Q: What is the target, and what is its binding site like?

A: It is an acyl-[acyl-carrier-protein] thioesterase from Lachnospiraceae. The site spans strands and loops, combining a hydrophobic, partly aromatic patch with charged residues, mostly arginines. All structures here are computer models, and every effect on binding is predicted from them rather than measured.

Q: The target sequence is: MYEMKARIRYSEVGVDGKLMLSTLVNYFQDCSTFQSEDLGVGVQHLKEQHGAWLMNFWQIQVSRYPELCEEVKVITIPYEFDRFYGKRNFAMLDASGRYLAKANSLWFYFDTERARPVRVPQCEKDAYGTEERLDMNYTEERKLVLPEQMEALAPFPVQRVHLDTNGHVNNGQYVRMAEEFLPADDAIRELRVEYRTAAHLGDTIYPRRGTVTDGDGAWTVLALCDADGQPYVTLKVQ

The starting design, a 73-residue minibinder, is: MFDDWIKKSFTPEMKRFLKRVLDFGKKNGMTYKELVKYLDSLADELEEDPTEENKKLVDKIYKSIVYIYLELL

The predicted pose of the binder on its target:
Amino acid sequence: MYEMKARIRYSEVGVDGKLMLSTLVNYFQDCSTFQSEDLGVGVQHLKEQHGAWLMNFWQIQVSRYPELCEEVKVITIPYEFDRFYGKRNFAMLDASGRYLAKANSLWFYFDTERARPVRVPQCEKDAYGTEERLDMNYTEERKLVLPEQMEALAPFPVQRVHLDTNGHVNNGQYVRMAEEFLPADDAIRELRVEYRTAAHLGDTIYPRRGTVTDGDGAWTVLALCDADGQPYVTLKVQ
Amino acid sequence: MFDDWIKKSFTPEMKRFLKRVLDFGKKNGMTYKELVKYLDSLADELEEDPTEENKKLVDKIYKSIVYIYLELL
């Protein structure tokens, strides 16, 4: 387990003074990045191994969005490695140790020279180790079900602010883009995201939105698509 | 990245191999998780004797396992 302390910043809250959902994702990504760097399997190590961990799926459950200046703790827990994938939890806790949010994530290991998935190297497994996963209501869903009918919404371009150091749209930035088409963040208690294809500077995103109802109730579903209707990412919230 | 890899890697030959793998799992009453576990064990056996034929087969098994995770699980 790795943990970091933070105080919610002015740049991290929305108009309601509460942490934005996309910034919660950024906290989780930063926490795992710091763990990887401290373990010696971070950015430079991955470059030398010609490897990359690619996010495939998020499940994020939020009990409460912390407010501006609130002191919080962020944790990450690698809990499973298989031949091709890794799974890890994230959580944010308040100053009294209550869970504000819990997350589950699925990652695949890629060979960056061959641009294909490869087996997780033993050095990665040895560096992280595994611990018992958090107690949360894990979904069996990984492929997000899209409704038959979806409303086409106003397209928008990928801009420089959306890019990471690799020239791809940052995983958290897809959530930032999506927030403009979803219910207000403080009404969202669960987010699921499936990442499919990277978007780049100069691409246009064509959002499509609909509703799916299942045993957990009604979900707002959003697909951020290319011009051919193929998703870069699909998201659902309730 | 994931869809691009599938598009590039799943030639007609690879699609036929995947179909045979999925049909085998169905015929034997396997869940996708059980099928992946079986394929994983088979890849381990083949890697103990890395002939060129076995290397090619392991590559097809790898692609099948990852496809199942990305598209079916």

How do they meet?

A: The binder's Met1, Phe2, Asp3 and Trp5, around the start of helix 1, lie against the target. Helix 3 faces target Asp82 and Arg83, while helix 4 runs across target Phe84, Tyr85, Phe108 and Pro117. Each trial changes the best design so far, called the reference, and is compared with it.

Q: Binder Lys8, in helix 1, has no steady target contact. What does Lys8→Arg do?

A: Computed binding stays about the same, so the reference stands. Arginine hydrogen-bonds to the backbone of target Ala115, but contacts elsewhere drop out, possibly offsetting it.

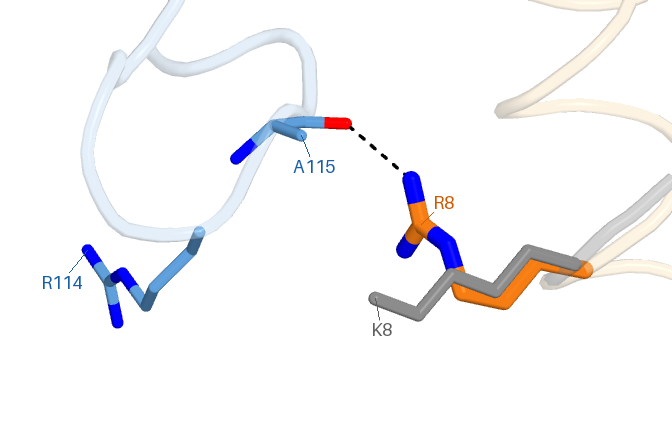
Lys8→Arg near target Arg114 and Ala115, with the old side chain gray, the new one orange and target residues blue. Only one of the repeated predictions is pictured each time, with dashes for its possible hydrogen bonds; only those that persist from model to model count as bonds in the text.

Q: Binder Phe2, in helix 1, nestles among target Leu54, Met55, Asn56, Phe108, Phe110 and Arg196. What about Phe2→Tyr?

A: The change is computed to be unfavorable and is dropped. Tyrosine hydrogen-bonds to the backbone of target Leu54 and Met55 in place of packing against them. Those bonds may not repay the cost of taking a hydroxyl out of water.

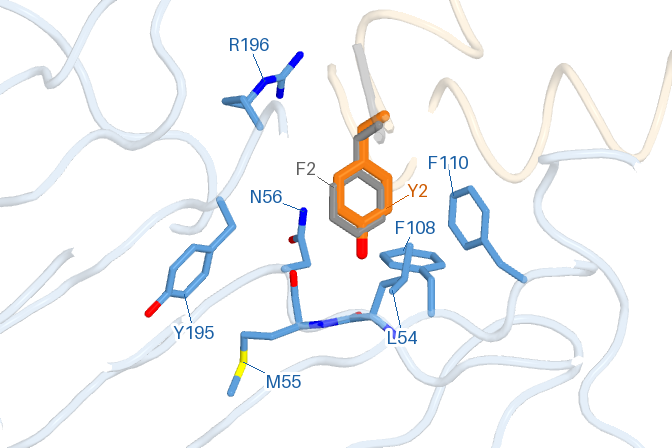
Phe2→Tyr among target Leu54, Met55, Asn56, Phe108 and Phe110.

Q: Next door, binder Asp3 holds target Arg196 through packing, a salt bridge and a backbone hydrogen bond. How does Asp3→Asn fare?

A: The predicted effect is neutral, and Asp3 stays. Asparagine keeps the backbone bond and trades the salt bridge for hydrogen bonds to target Arg196 and Thr197, apparently an even exchange.

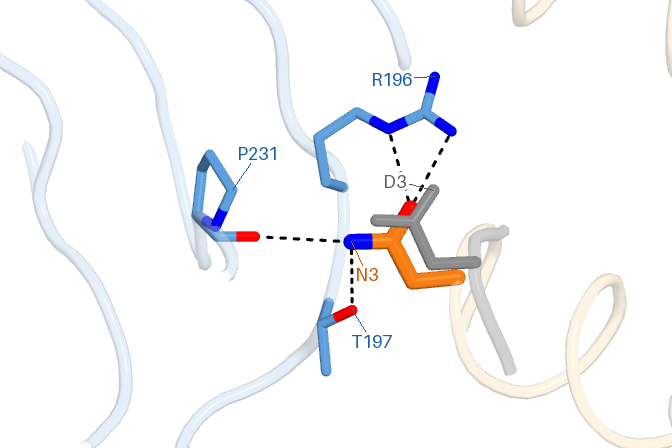
Asp3→Asn beside target Arg196, Thr197 and Pro231.

Q: Binder Tyr69, in helix 4, rests on target Tyr85 and Phe108, hydrogen-bonds to Asp82 and has a backbone hydrogen bond with Arg142. What follows from Tyr69→Gln?

A: The modelled interface improves, and this becomes the reference. Glutamine retains the packing and backbone bond but lacks the bond to target Asp82. The contacts do not explain the gain, though a slimmer, flexible side chain may fit more easily.

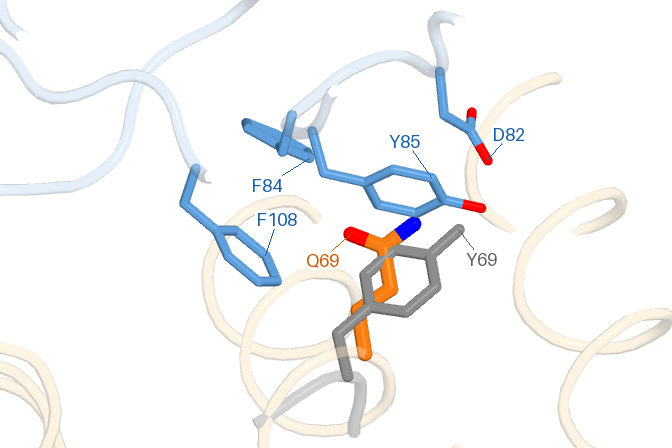
Tyr69→Gln near target Asp82, Phe84, Tyr85 and Phe108.

Q: Binder Asp40, in helix 3, forms a salt bridge with target Arg83 and lies close to target Asp82. What happens with Asp40→Lys?

A: Computed binding goes up sharply, and Lys40 joins the reference. Lysine forms a salt bridge with target Asp82 while keeping the packing and backbone hydrogen bond with Arg83. Binder Gln69 also gains a hydrogen bond to Asp82. Turning repulsion between carboxylates into attraction probably outweighs the lost bridge.

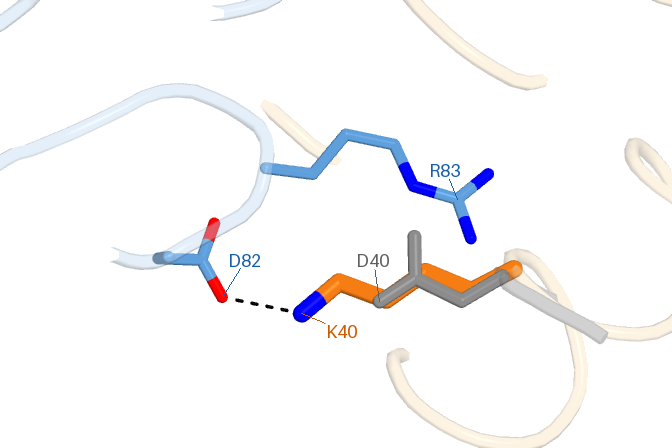
Asp40→Lys beside target Asp82 and Arg83.

Q: Binder Lys8 still has no lasting partner. What does Lys8→Arg do in this reference?

A: The modelled interface is about as good as before, so Lys8 remains. Arginine again reaches the backbone of target Ala115, a bond that may be worth little where water competes for it.

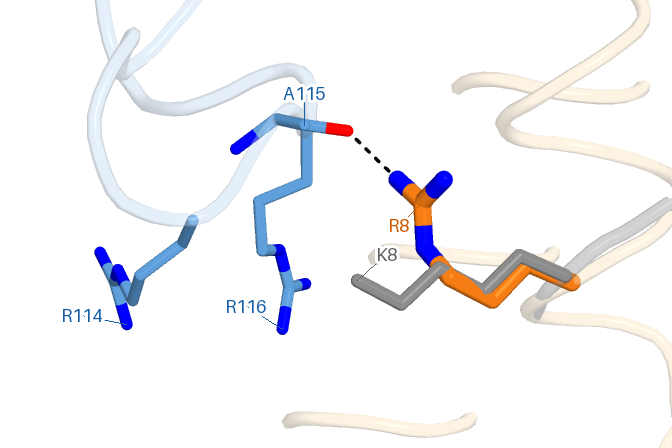
Lys8→Arg near target Arg114, Ala115 and Arg116.

Q: Binder Gln69 now bonds to target Asp82 and lies against Tyr85 and Phe108. What about going back with Gln69→Tyr?

A: This is expected to be a weaker binder, and Gln69 stays. Tyrosine makes the same kinds of contact with the same partners, so these leave the difference unexplained. Still, the predictions prefer glutamine with either Asp40 or Lys40 in the binder.

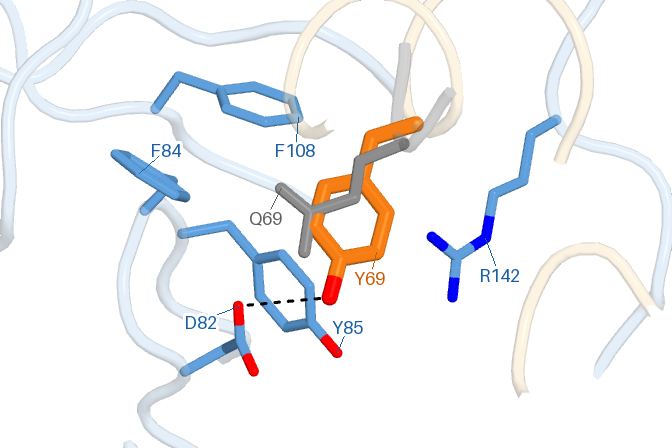
Gln69→Tyr among target Asp82, Tyr85, Phe108 and Arg142.

Q: Leu73, at the binder's C-terminus, only grazes target Arg142. Does Leu73→Met matter?

A: Computed binding is essentially level, and the reference stands. Methionine brushes target Glu140 and Arg142, probably too lightly to contribute.

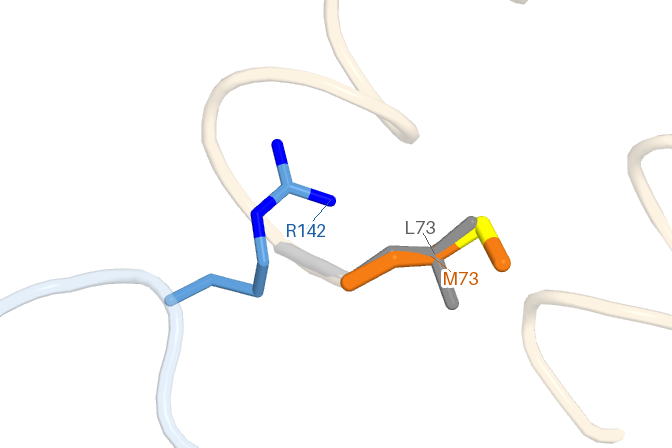
Leu73→Met beside target Arg142.

Q: Binder Lys40 pairs with target Asp82 and has packing and a backbone bond with Arg83. What does Lys40→Pro do?

A: The predicted effect is negative, so Lys40 is kept. Proline still touches target Arg83 but loses the salt bridge and backbone bond. Having neither a charge nor a backbone NH likely accounts for this, and proline may also strain helix 3.

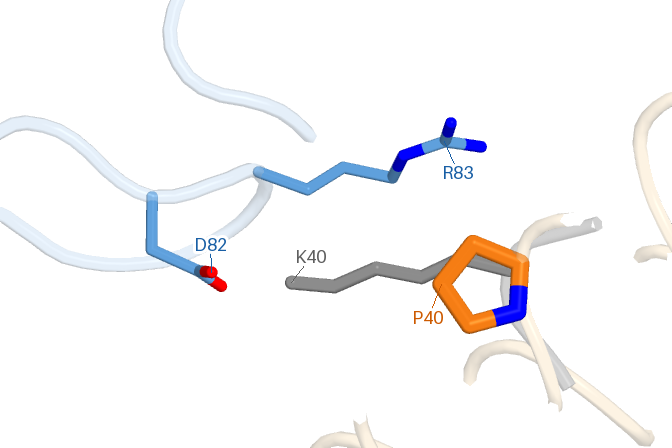
Lys40→Pro next to target Asp82 and Arg83.

Q: Binder Phe2 still sits among target Leu54, Met55, Phe108 and Phe110. How does Phe2→Tyr fare in the current reference?

A: The modelled interface deteriorates greatly, and Phe2 stays. No reliable placement of the binder emerges, so there are no new contacts to interpret. Both tyrosine trials suggest that this pocket tolerates a hydroxyl poorly.

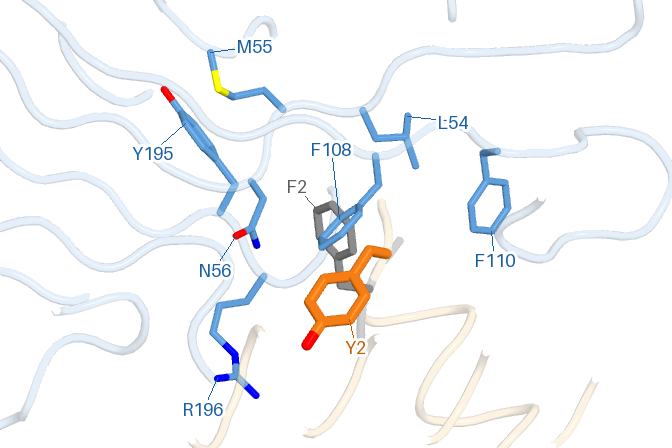
Phe2→Tyr with target Leu54, Met55, Phe108, Phe110 and Arg196.

Q: What about Gln69→Asn, which shortens the binder side chain that meets target Asp82, Tyr85 and Phe108?

A: It is computed to be strongly unfavorable and is dropped. Asparagine keeps the aromatic neighbors and has a backbone bond with target Arg142, but no bond to Asp82. Its amide may fall short of that carboxylate.

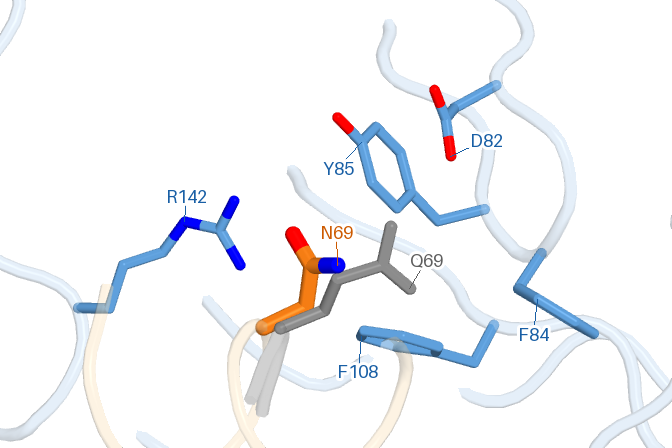
Gln69→Asn near target Asp82, Tyr85, Phe108 and Arg142.

Q: Binder Trp5, in helix 1, leans on target Arg116 and Pro117. What comes of Trp5→Arg?

A: Computed binding goes down steeply, so Trp5 is retained. The bound arrangement is too uncertain to read contacts from. Plausibly, the change removes a broad packing surface and puts a positive charge beside target Arg116.

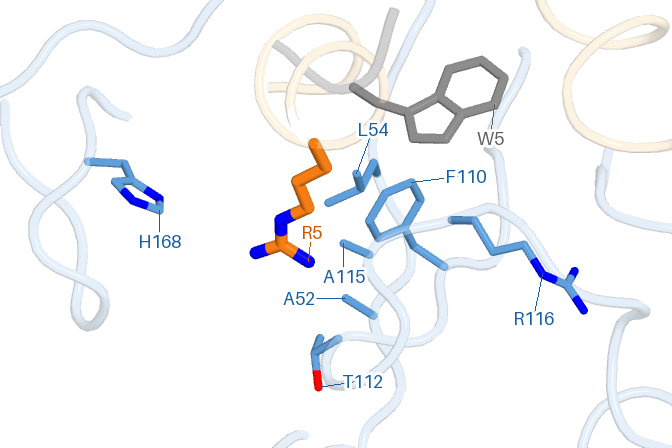
Trp5→Arg near target Leu54, Phe110, Ala115 and Arg116.

Q: Back at binder Gln69, with its bond to target Asp82 and its contact with Tyr85 and Phe108, what does Gln69→Phe give?

A: This is expected to be a much weaker binder, and the reference holds. The ring contacts target Tyr85, Leu106, Phe108 and Arg142 but cannot hydrogen-bond to Asp82. With binder Lys40 present, both variants lacking that bond suffer more than tyrosine, suggesting that polar reach matters. It cannot be the whole story, since glutamine's original gain comes without the bond.

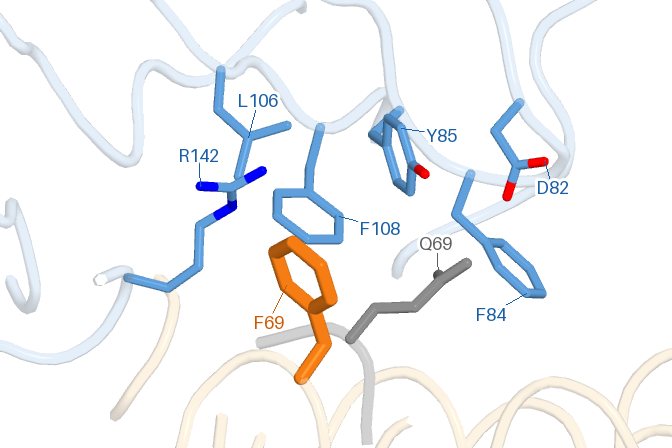
Gln69→Phe among target Asp82, Tyr85, Leu106, Phe108 and Arg142.

Q: Binder Val66, in helix 4, sits against target Phe84, Phe108 and Pro117. What about Val66→Tyr?

A: The predicted effect is strongly negative, and Val66 stays. Tyrosine keeps those neighbors, adds target Val118 and hydrogen-bonds to the backbone of Val118 and Arg119. However, binder Gln69 loses its bond to target Asp82, and binder Tyr62 its contact with target Arg83. The bulky ring may push helix 4 out of position.

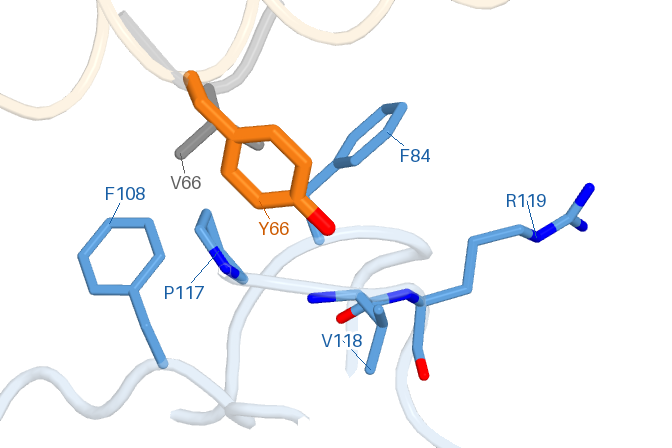
Val66→Tyr among target Phe84, Phe108, Pro117, Val118 and Arg119.

Q: A helical turn away, binder Tyr62 touches target Arg83, Phe84 and Arg119, and hydrogen-bonds to Arg119. How does Tyr62→Asp fare?

A: The change is computed to be favorable and enters the reference. Aspartate stays against target Phe84 and forms a salt bridge with Arg119. Elsewhere, binder Met1 gains contact with target Phe110, and binder Gln69 and Leu73 gain backbone bonds with target Arg142. A compact anion probably suits this arginine-rich area better than a large neutral ring.

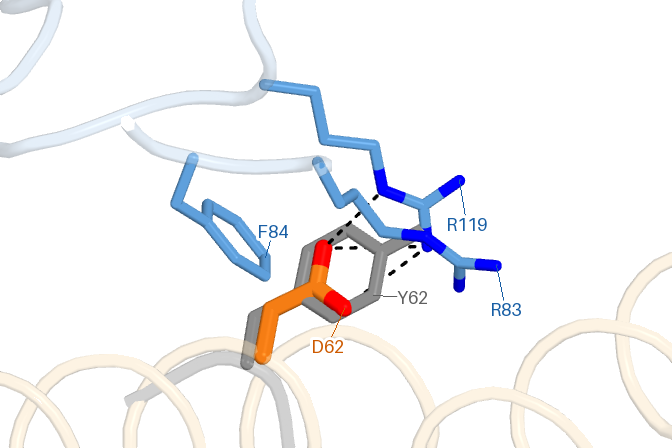
Tyr62→Asp beside target Arg83, Phe84 and Arg119.

Q: Binder Leu73 now has that backbone bond with target Arg142. What does Leu73→Ala do?

A: Predicted binding hardly moves, and Leu73 stays. Alanine only skims target Arg142, suggesting that neither the bond nor the leucine side chain contributes much.

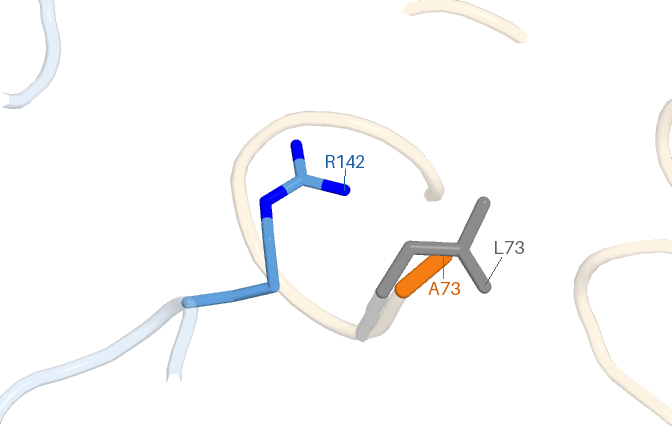
Leu73→Ala next to target Arg142.

Q: Binder Asp3 still has its salt bridge, packing and backbone bond with target Arg196. What happens with Asp3→Trp?

A: The change is computed to be roughly neutral and is not carried forward. Tryptophan loses the salt bridge but keeps the packing and backbone bond. As with asparagine, those seem to matter more than the charge.

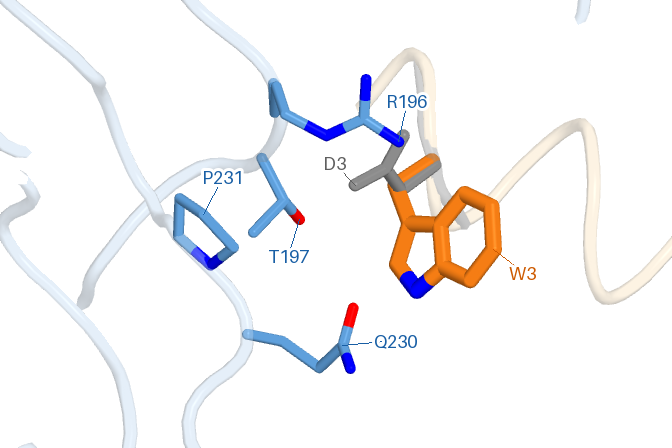
Asp3→Trp near target Arg196, Thr197, Gln230 and Pro231.

Q: Which design is best overall?

A: The one carrying Asp40→Lys/Tyr62→Asp/Tyr69→Gln. It is expected to be a much stronger binder than the start, and its interface is predicted with confidence.

Its sequence is: MFDDWIKKSFTPEMKRFLKRVLDFGKKNGMTYKELVKYLKSLADELEEDPTEENKKLVDKIDKSIVYIQLELL

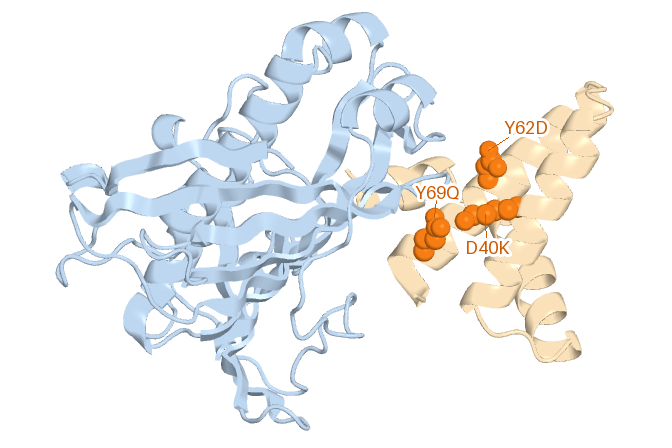
The whole final complex, with the target pale blue, the binder pale orange and the side chains that differ from the start as orange spheres.

Q: What does this target want from a binder?

A: The predictions favor hydrophobic anchors of the appropriate size: binder Phe2 in the pocket around target Leu54, Phe108 and Phe110, Trp5 against target Arg116 and Pro117, and a compact Val66 against target Phe84 and Phe108. Around them, they favor charges matched residue by residue. Binder position 62 does well with an anion for target Arg119, while position 40 does best with a cation for target Asp82, despite the many arginines nearby. At binder position 69 they prefer glutamine, which is slim, polar and long enough to reach target Asp82.

Binder positions 3, 8 and 73 are indifferent to the changes tried. The predictions disfavor a ring hydroxyl at 2, arginine at 5, aspartate or proline at 40, bulky tyrosine at 66, and rings or a shorter amide at 69. They also caution against judging by added contacts alone, since tyrosine at 2 or 66 makes new hydrogen bonds while computed binding goes down.